Interviewer: The binder covers a mostly helical surface of a YCII-related domain-containing protein from Actinomycetes, where alanines and prolines lie among acidic side chains.

The target sequence is: MFHVLKSTYLQPPDIVNQTRPAHLEWLKGEVAAGRIVLAGRLEDETGAVLITGDISADEARAIVDDDPYTAAEVARYELTPFNGAFRAPGL

The starting minibinder, 86 residues long, is: NDLEGLSPEEREELLARIERHARRIRRFYARLLAAGDPAKAQSILAAMYPSLSPMLKRQLREIFEGSDDPIARSIARVYRAVDANQ

Folding the sequences together gives this model.
């Protein structure tokens, strides 16, 4: 299954931005490994959306658990599985 | 007092939550160190520390300073250095 990982920020931007360097380093690792295939902030900047590759639900939970935002309690995630029935070339 | 006014159940839940965060931070820092640039790893960890709530800072300091694990002790040293500069 593919997964939508929707984060919601729990702190003001000036606090979240202190963890952002750690978060970006984590994200680079997840993207390099192919576990995350697309990521970005919401237009209203209240959180972000990350799209996983085809992985298990347990792997998706492990991804969000390892996000520094989780350990710092500056964001929380909602995980939504979907089947990825239609994909762009290269996904 | 971080535990003040909590029921026994609330204290247990809070301590379990803090322990989970300590394991997450240790695992993350171990991965940063494994990348082979310890100065960068320390800089990233240090930048994260001010975003922690005062309660998380106190409790995580206690856990990492009390640990025999070398990675946990090295996190404690980074946290101590950030606090000393405030």
């Amino acid at each position: 299954m593919f997964h939508v990982l929707k984060s919601t920020y729990l702190q003001p931007p000036d606090i979240v931005n202190q963890t952002r360097p750690a978060h970006l380093e984590w994200l680079k690792g997840e993207v390099a490994a192919g576990r995350i295939v697309l990521a970005g902030r919401l237009e209203d900047e209240t959180g972000a959306v990350l799209i996983t590759g085809d992985i298990s639900a347990d792997e998706a939970r492990a991804i969000v658990d390892d996000d520094p935002y989780t350990a710092a309690e500056v964001a929380r995630y909602e995980l939504t599985p979907f089947n990825g029935a239609f994909r762009a070339p290269g996904l | 007092n971080d535990l003040e006014g909590l029921s026994p159940e609330e204290r247990e839940e809070l301590l379990a939550r803090i322990e989970r965060h300590a394991r997450r931070i240790r695992r993350f820092y171990a991965r940063l160190l494994a990348a082979g640039d310890p100065a960068k790893a320390q800089s990233i960890l240090a930048a994260m520390y001010p975003s922690l709530s005062p309660m998380l800072k106190r409790q995580l300091r206690e856990i990492f300073e009390g640990s025999d694990d070398p990675i946990a002790r090295s996190i404690a040293r980074v946290y101590r250095a950030v606090d000393a500069n405030q």

What stands behind the comparisons?

Designer: The structures and outcomes are all computed predictions, with no measured affinities behind them. Each round is judged against the baseline, the best design so far.

Interviewer: In which direction does R24K+L56Q in the binder push binding?

Designer: Sharply downward, in the prediction. R24 on helix 1 forms a salt bridge with target D65 and rests against T70 and A71, while L56 on helix 3 meets target E73. The variant has no reliable placement, and neither substitution can be blamed alone.

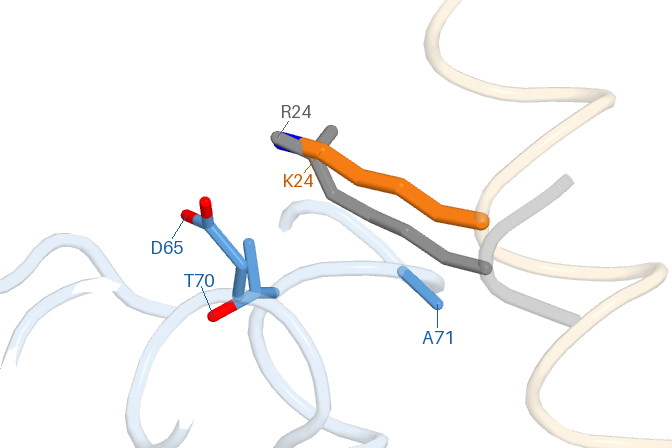
R24K beside target D65, T70 and A71, with the old side chain gray, the new one orange and target residues blue. The close-ups each come from a single predicted structure, whose polar contacts are dashed; the description keeps to bonds found in a majority of the models.

Interviewer: Is R31S+I44Y an improvement over the baseline?

Designer: No, it's a predicted step backward. On helix 1, serine gives up R31's salt bridges to target E30 and D66. On helix 2, tyrosine keeps I44's contacts with target A22 and E25 and adds P21. Lost charge pairing may contribute, but neighboring contacts shift too.

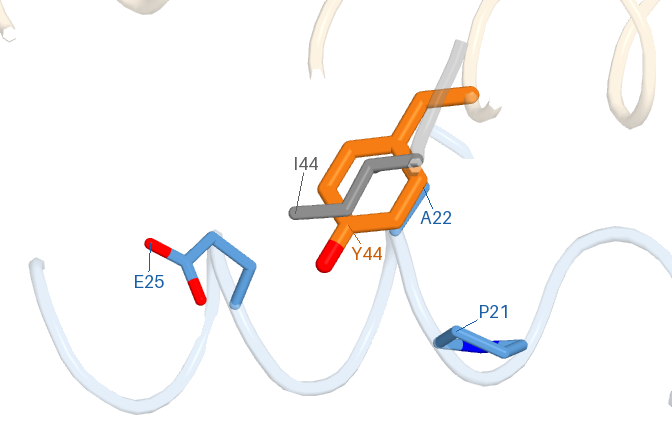
I44Y with target P21, A22 and E25.

Interviewer: How's binding affected by R17V+S51E?

Designer: Very negatively, as modelled. R17 on helix 1 pairs with target E73. S51 on helix 2 sits against target I15 and hydrogen-bonds to T19 and, through backbone, Q18. No convincing complex remains. Both substitutions make the binder more negative, which may suit this acidic surface poorly.

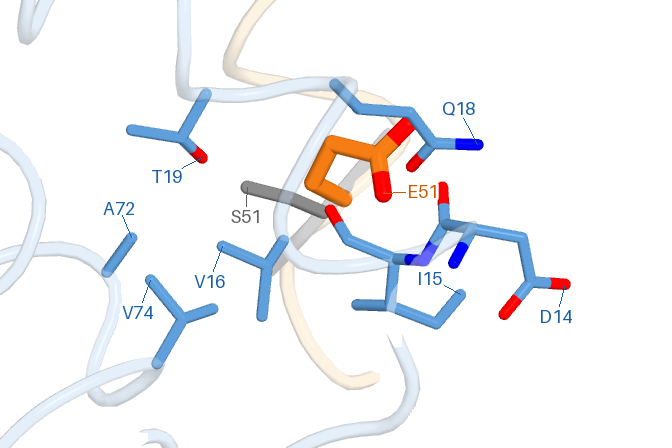
S51E laid onto the baseline pose, near target D14, I15, Q18 and T19.

Interviewer: Which way does L52H move binding?

Designer: Steeply downward, by prediction. L52, in a binder loop, covers target A72, and with histidine the binding arrangement becomes uncertain. A polar ring is probably a poor partner for that alanine's methyl group.

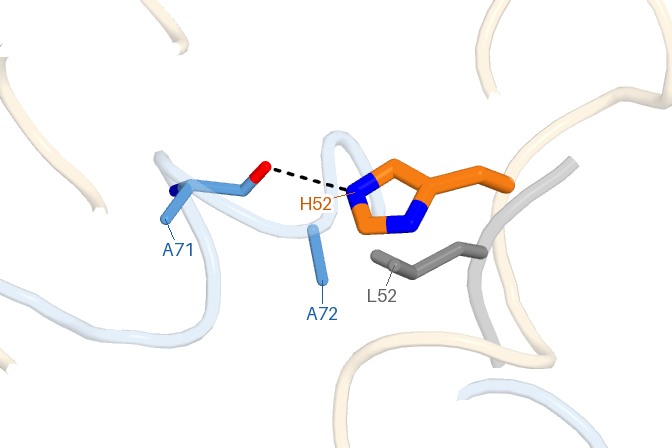
L52H beside target A71 and A72.

Interviewer: Does H21K improve on the baseline?

Designer: No, it's computed to be a large step backward. H21 on helix 1 lies against target A71 and E73 and hydrogen-bonds to E73. Lysine yields no dependable pose, suggesting that positive charge cannot replace the ring's fit.

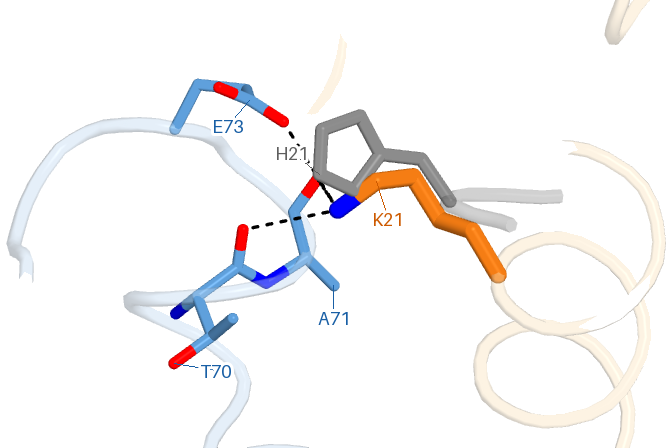
H21K with target T70, A71 and E73.

Interviewer: What does A47G do to binding?

Designer: It helps, in the prediction, and joins the baseline. This helix 2 position only grazes target Q18, whether alanine or glycine, so the contacts don't explain the gain.

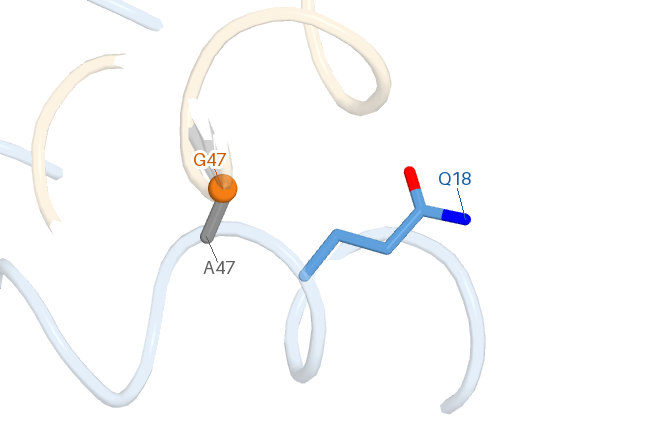
A47G next to target Q18.

Interviewer: In which direction does F28Y push binding?

Designer: Far downward, as computed. F28 on helix 1 nestles against target A22, W26 and P68, whereas the tyrosine variant can't be placed with confidence. This nonpolar patch may offer the added hydroxyl neither room nor a partner.

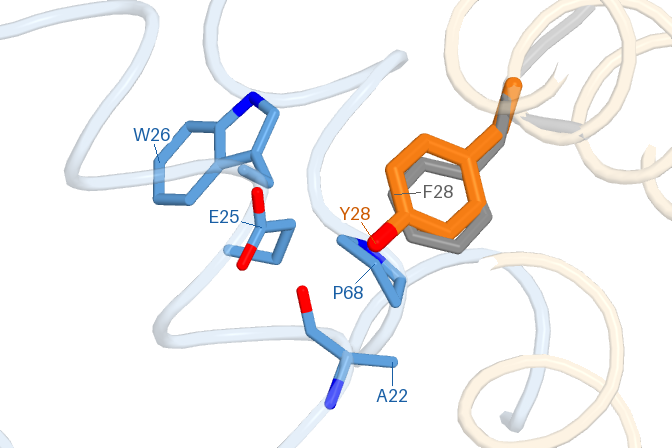
F28Y laid onto the baseline pose, among target A22, E25, W26 and P68.

Interviewer: Is A35Q+P50K an improvement?

Designer: Yes, a predicted improvement, and both are carried forward. Q35 on helix 1 brushes target E25, where alanine had no lasting contact. Position 50 still only skims target Q18. Packing shifts elsewhere: binder I44 gains target P21, for example, while binder F28 loses target W26. Replacing proline may relax helix 2, but neither substitution is tested alone.

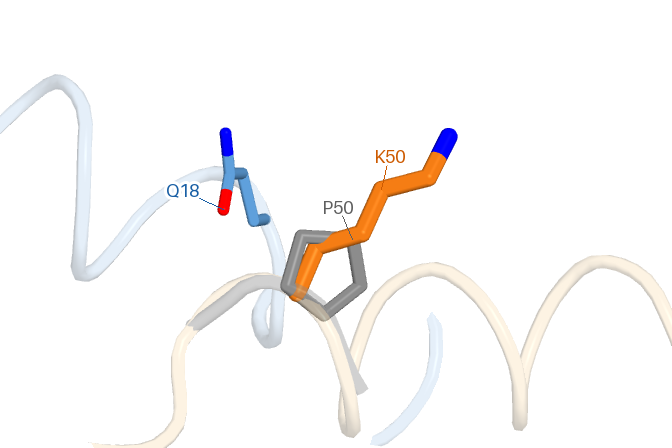
P50K next to target Q18.

Interviewer: How's binding affected by H21R?

Designer: It's expected to suffer badly. Histidine's packing and hydrogen bond at target E73 give way to an unresolved complex. Since lysine fares similarly, the position seems to prefer a compact ring to a long, charged chain.

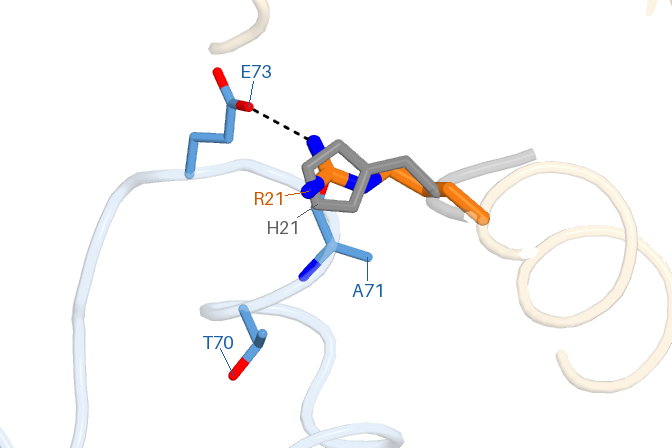
H21R with target T70, A71 and E73.

Interviewer: Where does R24A send binding?

Designer: Upward, in the prediction, so it enters the baseline. Alanine surrenders the salt bridge to target D65 and scarcely reaches the surface. However, binder H21 gains target T70, and binder F28 gains target E25 and W26, so a small residue may let helix 1 settle better. Losing that bridge alone therefore seems unlikely to explain R24K+L56Q.

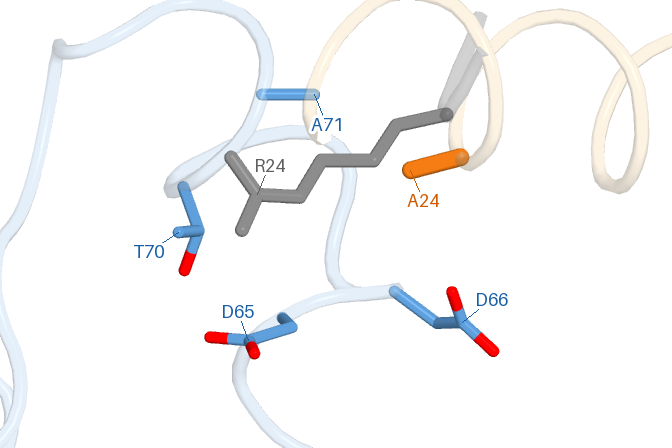
R24A beside target D65, D66, T70 and A71.

Interviewer: Does M48V beat the baseline?

Designer: No, it's a modelled step backward. M48 on helix 2 presses against target P68, A71 and A72. Valine makes only glancing contacts, probably because it is too short, and binder S51 loses its backbone hydrogen bond with target Q18.

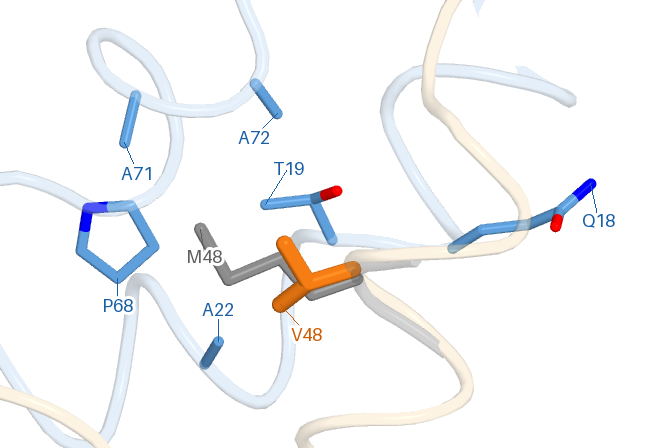
M48V among target Q18, T19, A22, P68, A71 and A72.

Interviewer: How does binding respond to S51F?

Designer: Very negatively, by prediction. Phenylalanine leans on target Q18 but loses serine's hydrogen bonds, and binder M48 comes away from target A71 and A72. The bulky ring may prop the surfaces apart.

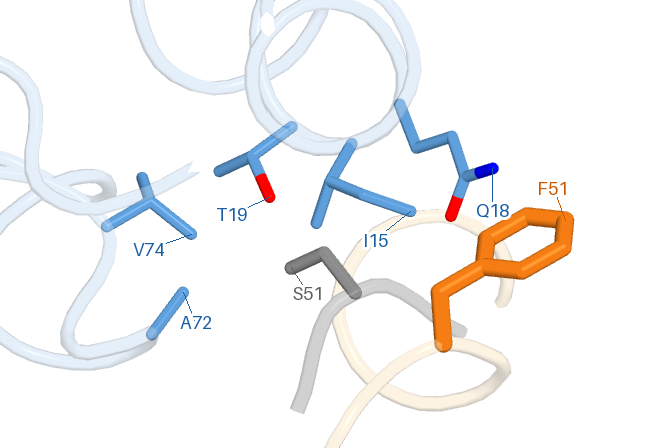
S51F with target I15, Q18, T19, A72 and V74.

Interviewer: Which way does M48Q push binding?

Designer: Strongly downward, as modelled. Glutamine holds no stable contact with the target, and the binder sits differently. It is about as long as methionine, so its polarity is the likely problem at the patch around target P68.

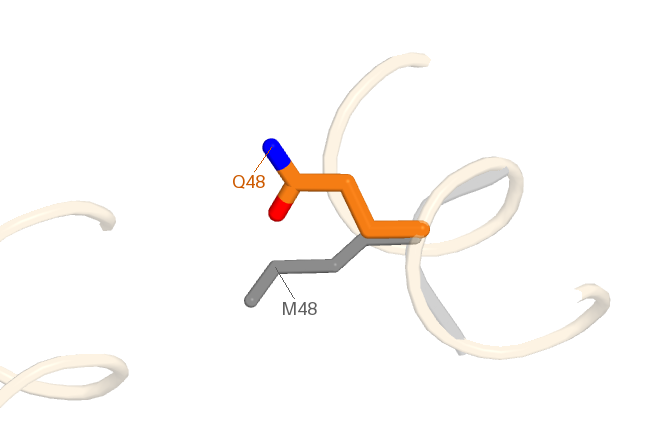
M48Q with the old binder laid onto the new pose and no target residue close enough to draw.

Interviewer: Is K50R an improvement?

Designer: No, it's predicted to be on par, and lysine stays. Either side chain just brushes target Q18. Binder S51 loses its backbone hydrogen bond there, apparently at little cost.

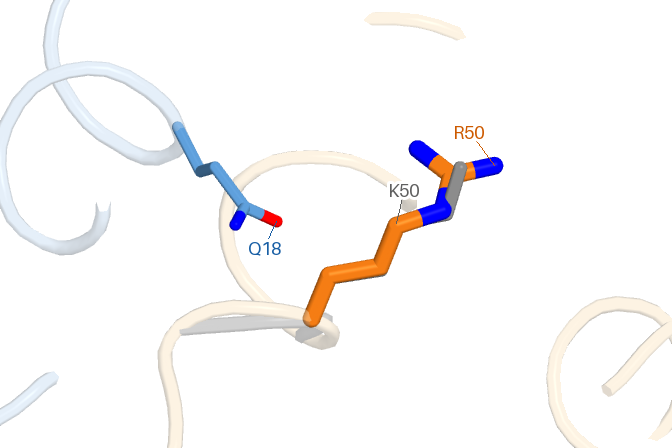
K50R next to target Q18.

Interviewer: How's binding affected by R17D+S51N?

Designer: The computed effect is severely negative, leaving no trustworthy pose. Aspartate could repel target E73, which arginine attracts, and asparagine may crowd serine's place by target T19. Their effects can't be separated here.

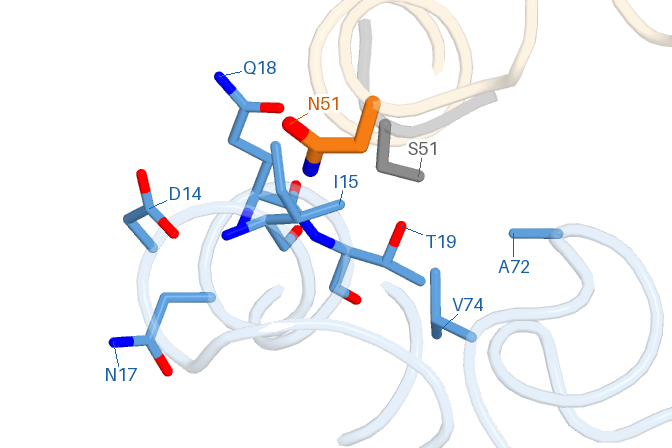
S51N laid onto the baseline pose, near target I15, Q18 and T19.

Interviewer: In which direction does M48W take binding?

Designer: Far downward, in the prediction. Tryptophan touches target T19, A22, P68 and A71 and hydrogen-bonds to P68's backbone, though it loses A72. Those contacts don't account for such a drop, but its bulk may strain the fit.

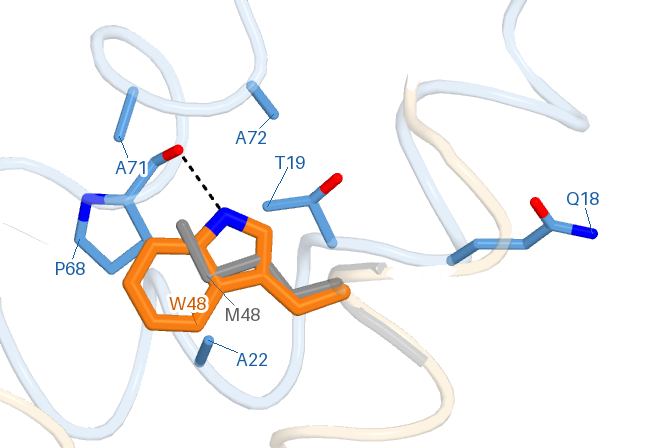
M48W among target T19, A22, P68, A71 and A72.

Interviewer: Does S51F+L56H improve on the baseline?

Designer: No, it's a large predicted setback. With serine's hydrogen-bonding hydroxyl and the leucine against target E73 both replaced, no clear binding arrangement emerges. S51F is already very damaging alone, so this says little about L56H.

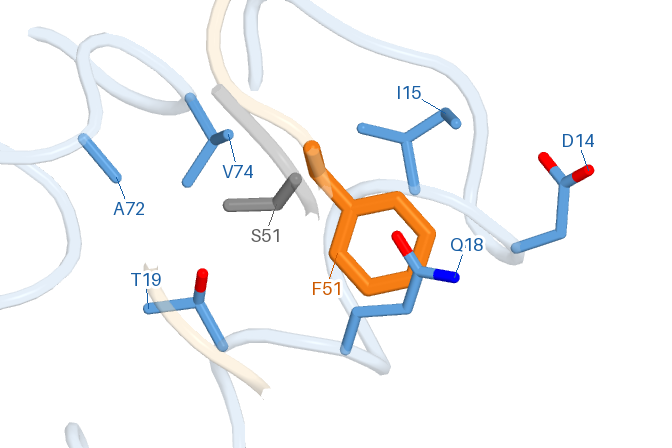
S51F laid onto the baseline pose, near target I15, Q18, T19 and A72.

Interviewer: What does L52W do to binding?

Designer: It weakens it greatly, as modelled. Tryptophan still meets target A72, but binder L32, I44 and M48 lose their packing against target E25, P21 and A71, respectively. A large ring in this loop may disturb how both helices sit.

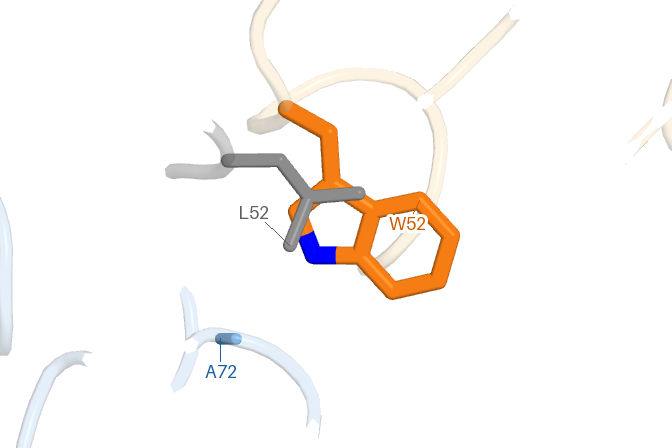
L52W beside target A72.

Interviewer: Which design comes out best overall?

Designer: The one carrying A35Q+A47G+P50K+R24A, which is predicted to bind far better than the start and has a confidently modelled interface.

Its sequence is: NDLEGLSPEEREELLARIERHARAIRRFYARLLAQGDPAKAQSILAGMYKSLSPMLKRQLREIFEGSDDPIARSIARVYRAVDANQ

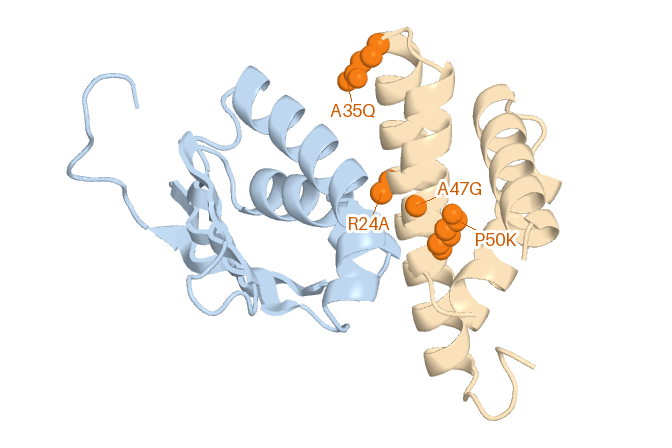
The whole final complex, with the target pale blue, the binder pale orange and side chains that differ from the start as orange spheres.

Interviewer: So what does this target want from a binder?

Designer: The predictions favor closely fitted nonpolar side chains: binder F28 against target A22, W26 and P68, binder M48 over target P68, A71 and A72, and binder L52 on target A72. They also favor compact hydrogen-bonding residues, with binder H21 at target E73 and binder S51 at target T19. Around these, binder R17, R27 and K40 pair with target E73, D66 and E25, respectively, though none is tested alone.

The predicted gains come at the binder's margins, from alanine at 24, glycine at 47, and Q35 together with K50. The predictions argue against added polarity at 28, 48 or 52, long positive side chains at 21, a short branched one at 48, and large rings at 48, 51 or 52.